Client: My target is an MIP18 family-like domain-containing protein from Candidatus Micrarchaeota. The site mixes hydrophobic side chains, exposed backbone and charges of both signs. How does a nanobody satisfy them all?

The target sequence is: MLTKKDVVDVLMGCKDPELDADIVNLGLIYGISIAEGKDVKVTLTMTSAMCPVTSLILADAQLRLEGLPGVGKVELDLVWDPMWNPDMMSDELKYRNT

The starting nanobody is: QVQLQESGGGLVQAGGSLRLSCTASGRIYSLYEMGWFRQAPGKEREFVATVNLLVDDMDYADSVKGRFTISRDNAKNTVYLQMNSLKPEDTAVYYCAASRFPVGDGEDYYDYWGQGTQVTVSS

In silico complex, binder last:
Amino acid sequence: MLTKKDVVDVLMGCKDPELDADIVNLGLIYGISIAEGKDVKVTLTMTSAMCPVTSLILADAQLRLEGLPGVGKVELDLVWDPMWNPDMMSDELKYRNT
Amino acid sequence: QVQLQESGGGLVQAGGSLRLSCTASGRIYSLYEMGWFRQAPGKEREFVATVNLLVDDMDYADSVKGRFTISRDNAKNTVYLQMNSLKPEDTAVYYCAASRFPVGDGEDYYDYWGQGTQVTVSS
């Protein structure tokens, strides 16, 4: 059976190419739902509504999740409420380059 | 650096109710989930209930479904556990925990823990 941990671990491999950081540590993953131990829904956002790489990131995340052993349906739900802000990043990432 | 402070524990008769509170302070804006785990004497710590801080999503252990309700007040950075229809087997130290990831019952991903509050349910 898939767990939310399995989903987080996979998504840590999915990077925003402009920020050189994974979407989990950027704070973009708002929620994870797993139905029947296999059907995955991820609620996520982007750093802005005008992010030019949004479709690339979503496609990368979709493909990575579809690679999970035993996974069923994979659904990504892009939301804008609450709006992302930099304070949502992990402390390690937020202060890494200072 | 997140600190969690629990309150609301105590002694209660079976069938009674109790409400636990947990307030987070420090670098709280990177937190995605908060909740409660419990440990009875001589037993492993077990999941009770968690709530996602950003979306409408709660997880409950089967043993507490229908009796316990978790809720949040984001303006106060506080999570509540309303415990109804309490049983002697609910007796434990209840720990508030918080995670930087939306992991539900995934105890290993909870980086921040309170000191615990004792709940004792007498028959």

Consultant: We can compare each design with the incumbent, the best so far. Nothing is measured in a lab; structures and outcomes alike are computed. Numbering runs sequentially along each chain, and substitutions are always in the binder.

Client: What does Y29->A/F101->Y do to target engagement?

Consultant: Predicted engagement strengthens, making this the incumbent. In CDR1, Y29 only grazes target D87 and M88, whereas alanine rests against D87. In CDR3, Y101 keeps phenylalanine's packing on target M12 and V24, adds V8 and hydrogen-bonds to N25. A hydroxyl-bearing ring plausibly suits this partly polar patch, but either substitution could be responsible.

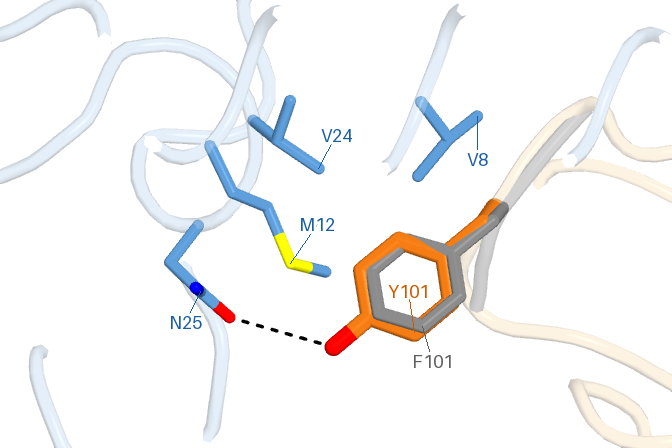
F101->Y beside target V8, M12, V24 and N25, with the old side chain gray, the new orange and the target blue. Here and below, any dashes link polar atoms that lie close in one sampled model; the text counts only contacts that most of the models share.

Client: Y32->R would impair recognition. True?

Consultant: Not true; predicted recognition improves, and we keep it. Both CDR1 residues pack on target Y30 and hydrogen-bond to the G27 backbone, but arginine also reaches the I29 backbone. Its multiple donors probably suit exposed carbonyls.

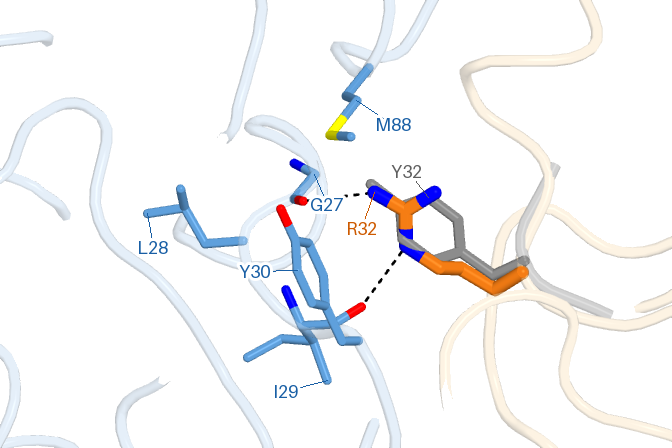
Y32->R with target G27, L28, I29, Y30 and M88.

Client: Is R100->D affinity-enhancing, affinity-reducing or neutral?

Consultant: Affinity-enhancing in the prediction, so it joins the incumbent. This CDR3 position gives up a salt bridge with target E92 to pack on S90 and hydrogen-bond to the D91 backbone. That fit seems to outweigh sitting near D91's like charge.

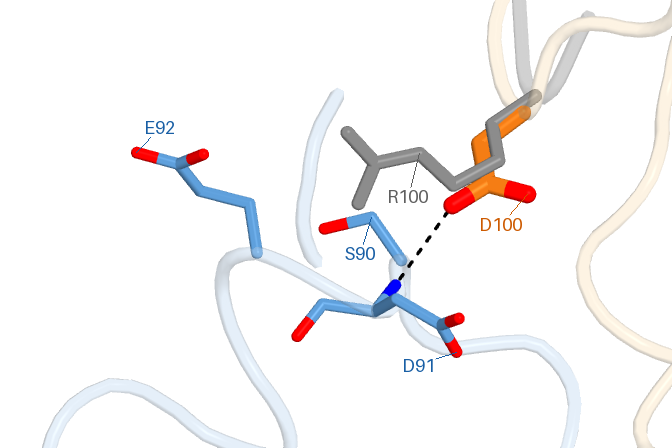
R100->D with target S90, D91 and E92.

Client: Does S30->Y gain or lose affinity?

Consultant: It loses a great deal of predicted affinity. The CDR1 serine merely skims the target around D87 to D91. Tyrosine packs on M88 and hydrogen-bonds to D91, but binder A29 and D100 lose their holds, suggesting the ring crowds its neighbors.

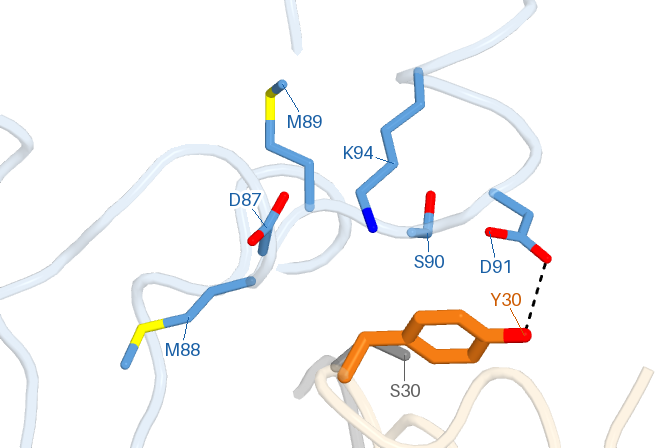
S30->Y with target D87, M88, M89, S90, D91 and K94.

Client: What do you predict for D59->N/Y109->Q?

Consultant: Probably weaker engagement. Neutralizing D59 in CDR2 removes its salt bridge with target K4. In CDR3, glutamine still touches target K5 but lacks tyrosine's M12 packing and hydrogen bond to D9. Either loss could matter.

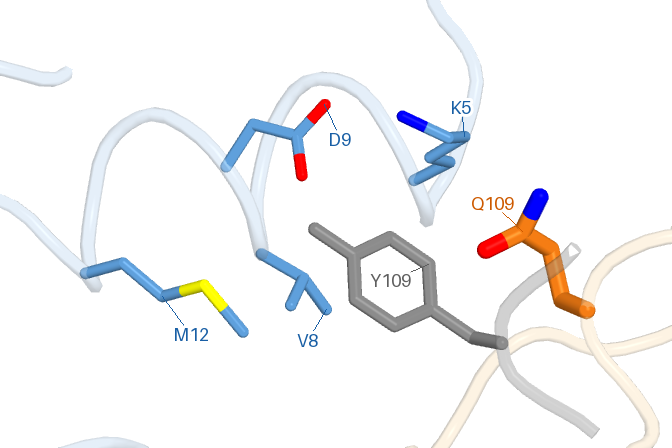
Y109->Q with target K5, V8, D9 and M12.

Client: Would N52->G/D108->E impair recognition?

Consultant: Yes, predicted recognition suffers. Glycine drops the CDR2 hydrogen bond to the target Y30 backbone, while the longer CDR3 glutamate gains a salt bridge with target K5. Glycine might loosen its loop, but the two effects aren't separable here.

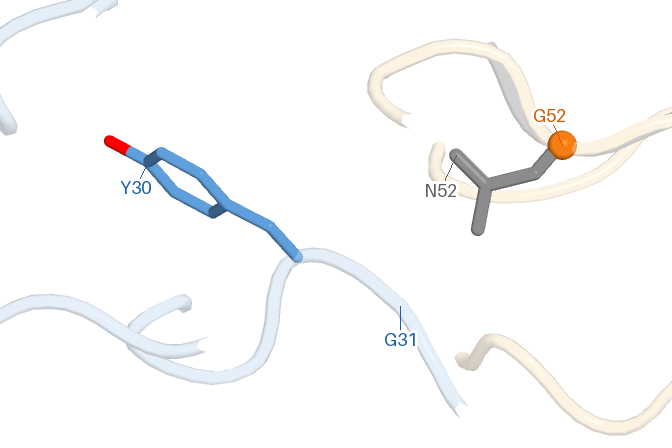
N52->G with target Y30 and G31.

Client: How would you classify N52->A?

Consultant: Neutral by prediction, so the incumbent stays. Alanine loses the same hydrogen bond, while binder V55 and D57 pick up target G31 and S33. That bond looks replaceable, and its loss alone probably doesn't explain the previous design.

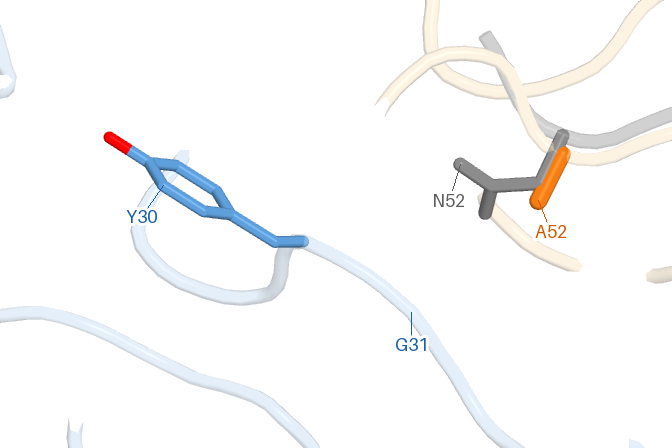
N52->A with target Y30 and G31.

Client: Does affinity rise or fall with Y101->S?

Consultant: Predicted affinity falls sharply. The incumbent's tyrosine covers target M12, V24, N25 and S90 and hydrogen-bonds to N25; serine touches only V8. A hydroxyl without the ring apparently cannot span the patch.

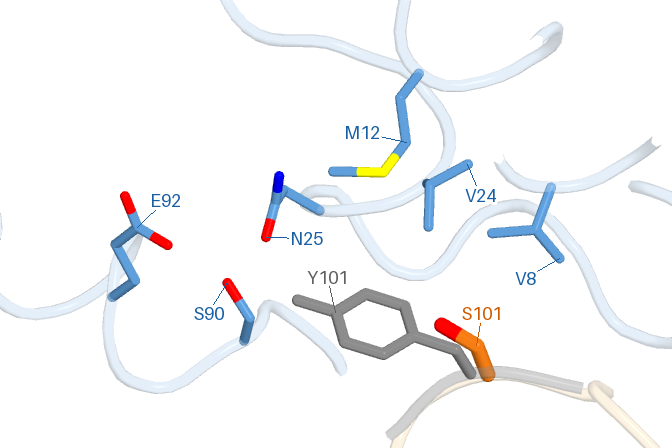
Y101->S with target V8, M12, V24, N25, S90 and E92.

Client: What follows for engagement from Y101->N?

Consultant: Probably much weaker engagement. Asparagine also reaches only target V8, and neighboring binder D100 loses its contacts with S90 and D91. The ring may both cover hydrophobic surface and position the loop.

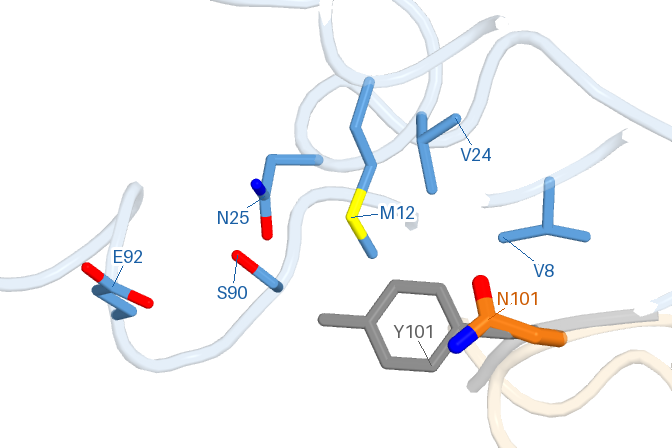
Y101->N with target V8, M12, V24, N25, S90 and E92.

Client: L54->F would impair recognition. True?

Consultant: Not true; predicted recognition holds steady, and we keep leucine. Both pack on target Y30 from CDR2, and phenylalanine adds P82 and M88. The extra bulk seems tolerated but unrewarded.

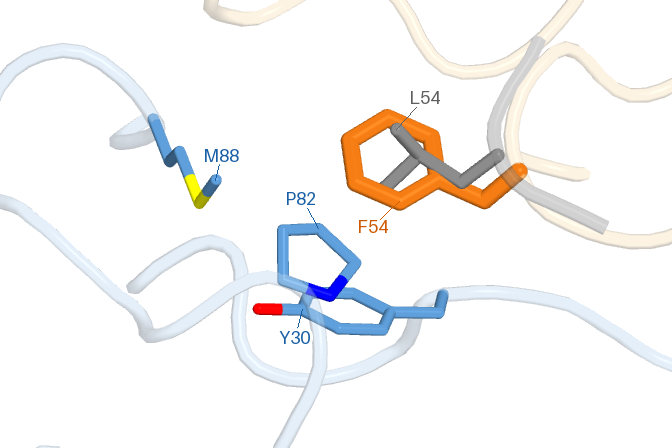
L54->F with target Y30, P82 and M88.

Client: Which class does Y112->R fall into?

Consultant: Predicted neutral, so it isn't adopted. In CDR3, a hydrogen bond to target D91 becomes a salt bridge. Either donor appears adequate for that carboxylate.

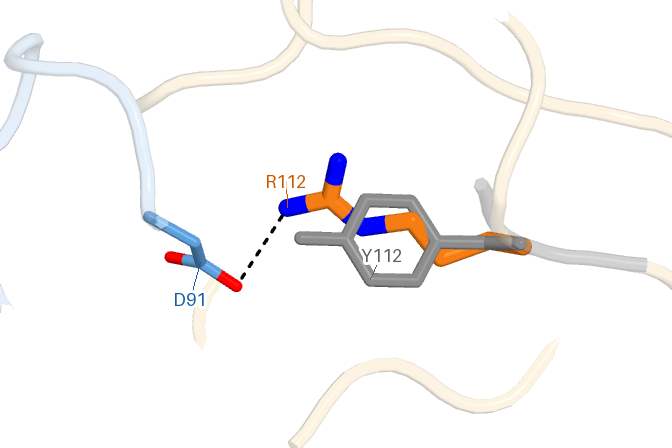
Y112->R with target D91.

Client: Does S30->Y/D100->N gain or lose affinity?

Consultant: The predicted loss is large. Tyrosine now lies against target N25, G27 and M88 to S90, bonding to the V24 backbone. Binder N100 has no lasting contact, and Y101 lets go of target N25 and S90. Since S30->Y alone is similarly damaging, we can't blame asparagine.

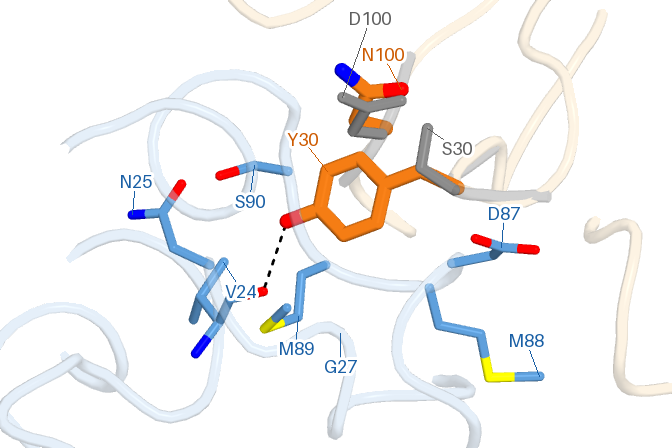
S30->Y/D100->N with target V24, N25, G27, D87, M88, M89 and S90.

Client: What is the consequence of V103->Q?

Consultant: Probably weaker engagement. This CDR3 valine packs on target V8. Glutamine adds K5, but the links from binder D59 to target K4 and binder Y109 to target D9 disappear. A longer polar side chain may unsettle the fit along this helix.

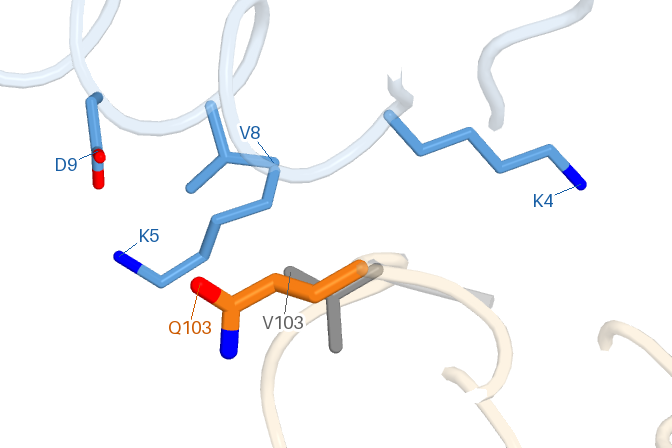
V103->Q with target K4, K5, V8 and D9.

Client: Would D100->Q/D111->K impair recognition?

Consultant: No, predicted recognition is about the same, and the incumbent stands. Glutamine retains the target S90 packing and D91 backbone bond, and adds another hydrogen bond to D91. Lysine, at a previously unengaged CDR3 position, forms a salt bridge with D91. The contacts don't explain why better charge matching brings no gain.

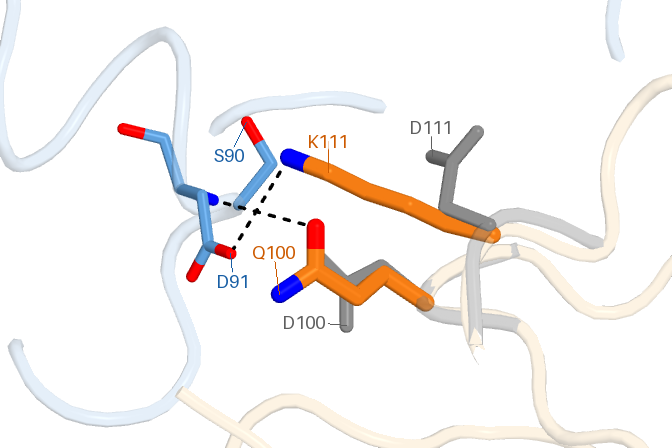
D100->Q/D111->K with target S90 and D91.

Client: How does P102->M classify?

Consultant: Predicted affinity-reducing. The CDR3 proline nestles against target V8, G31 and I32. Methionine keeps G31 but trades the other two for I29 and Y30, so being hydrophobic seems insufficient without proline's shape.

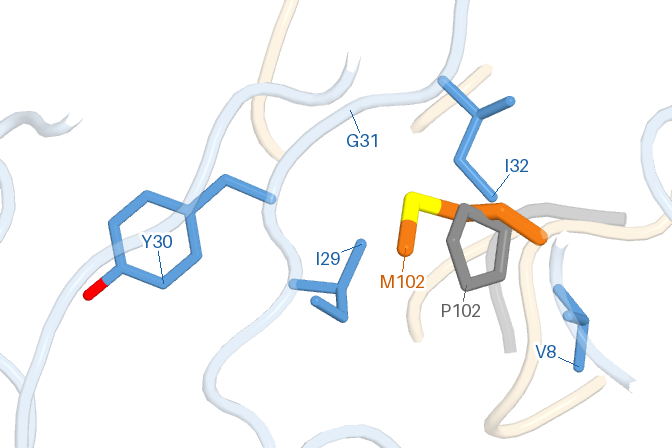
P102->M with target V8, I29, Y30, G31 and I32.

Client: Is affinity gained or lost with P102->G?

Consultant: Lost, in the prediction. Glycine abandons proline's packing and only brushes target M12. The binder shifts, with its E33 replacing D57 and D59 as the partner of target K4. Proline probably supplies rigidity as well as packing.

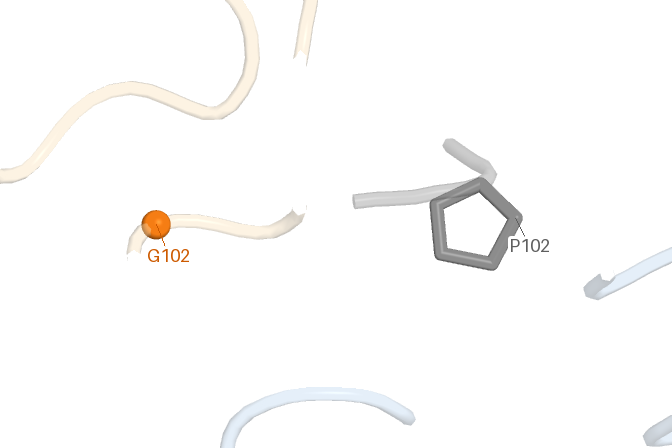
P102->G, with the old binder laid onto the new pose and no target residue close enough to draw.

Client: What do you expect from V55->E?

Consultant: Probably no change in engagement, so valine stays. It packs on target Y30 and T43 from CDR2; glutamate loses Y30 but hydrogen-bonds to T43, apparently an even trade.

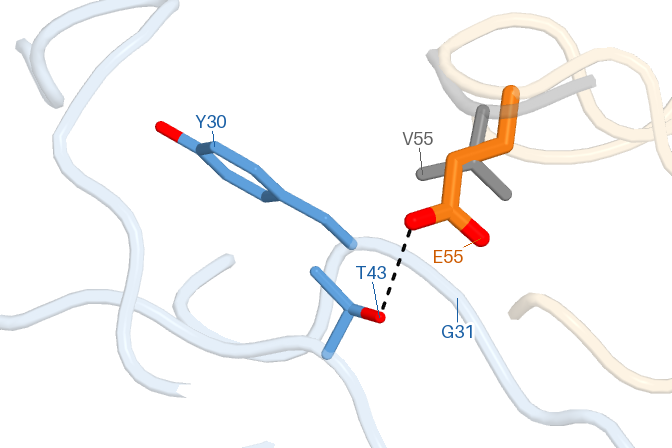
V55->E with target Y30, G31 and T43.

Client: D59->S would impair recognition. True?

Consultant: Not true; predicted recognition stays steady, and we retain aspartate. A hydrogen bond to target K4 replaces the salt bridge. This charge looks dispensable, which hints, without proving it, that Y109->Q drives the earlier paired loss.

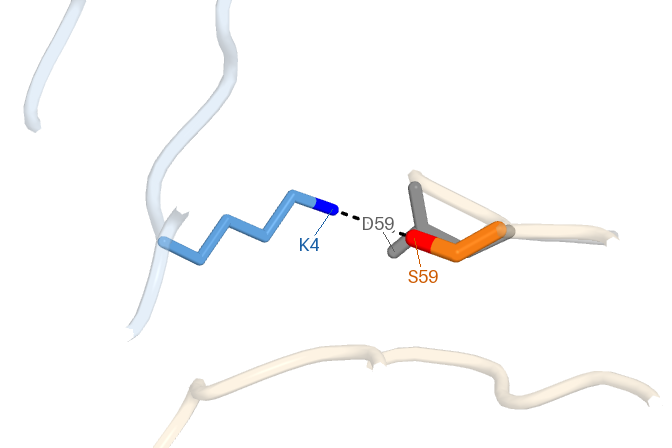
D59->S with target K4.

Client: Which design is best overall?

Consultant: The one carrying Y29->A/Y32->R/R100->D/F101->Y. It is predicted to bind far better than the start, with a confidently modelled interface.

Its sequence is: QVQLQESGGGLVQAGGSLRLSCTASGRIASLREMGWFRQAPGKEREFVATVNLLVDDMDYADSVKGRFTISRDNAKNTVYLQMNSLKPEDTAVYYCAASDYPVGDGEDYYDYWGQGTQVTVSS

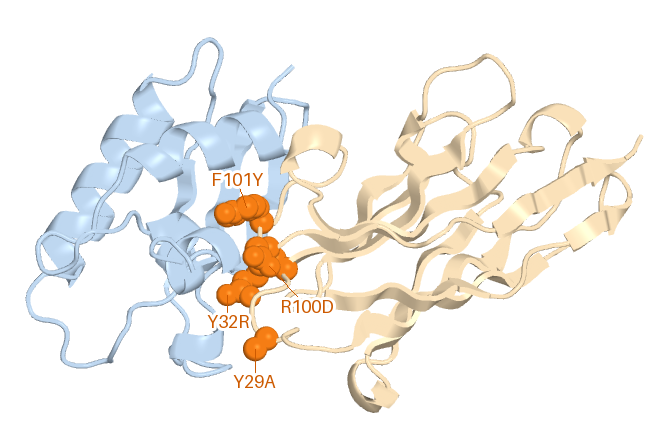
The final complex, with the target pale blue, the binder pale orange and side chains that differ from the start as orange spheres.

Client: So what does this target want from a binder?

Consultant: The predictions favor a close-fitting CDR3: aromatic Y101 across target M12, V24 and N25, rigid P102 against V8, G31 and I32, and compact V103 on V8. Binder Y109, reaching target K5, D9 and M12, is probably worth keeping. Position 100 does better with aspartate than arginine, apparently by engaging the target D91 backbone, and position 32 favors arginine for the backbone of G27 and I29. Binder positions 54, 55, 59 and 112 tolerate some variation.

They disfavor a bulky ring at binder position 30, small polar residues at 101, methionine or glycine at 102 and glutamine at 103. Extra salt bridges bring no predicted gain in these designs, so preserve the fit before adding charge.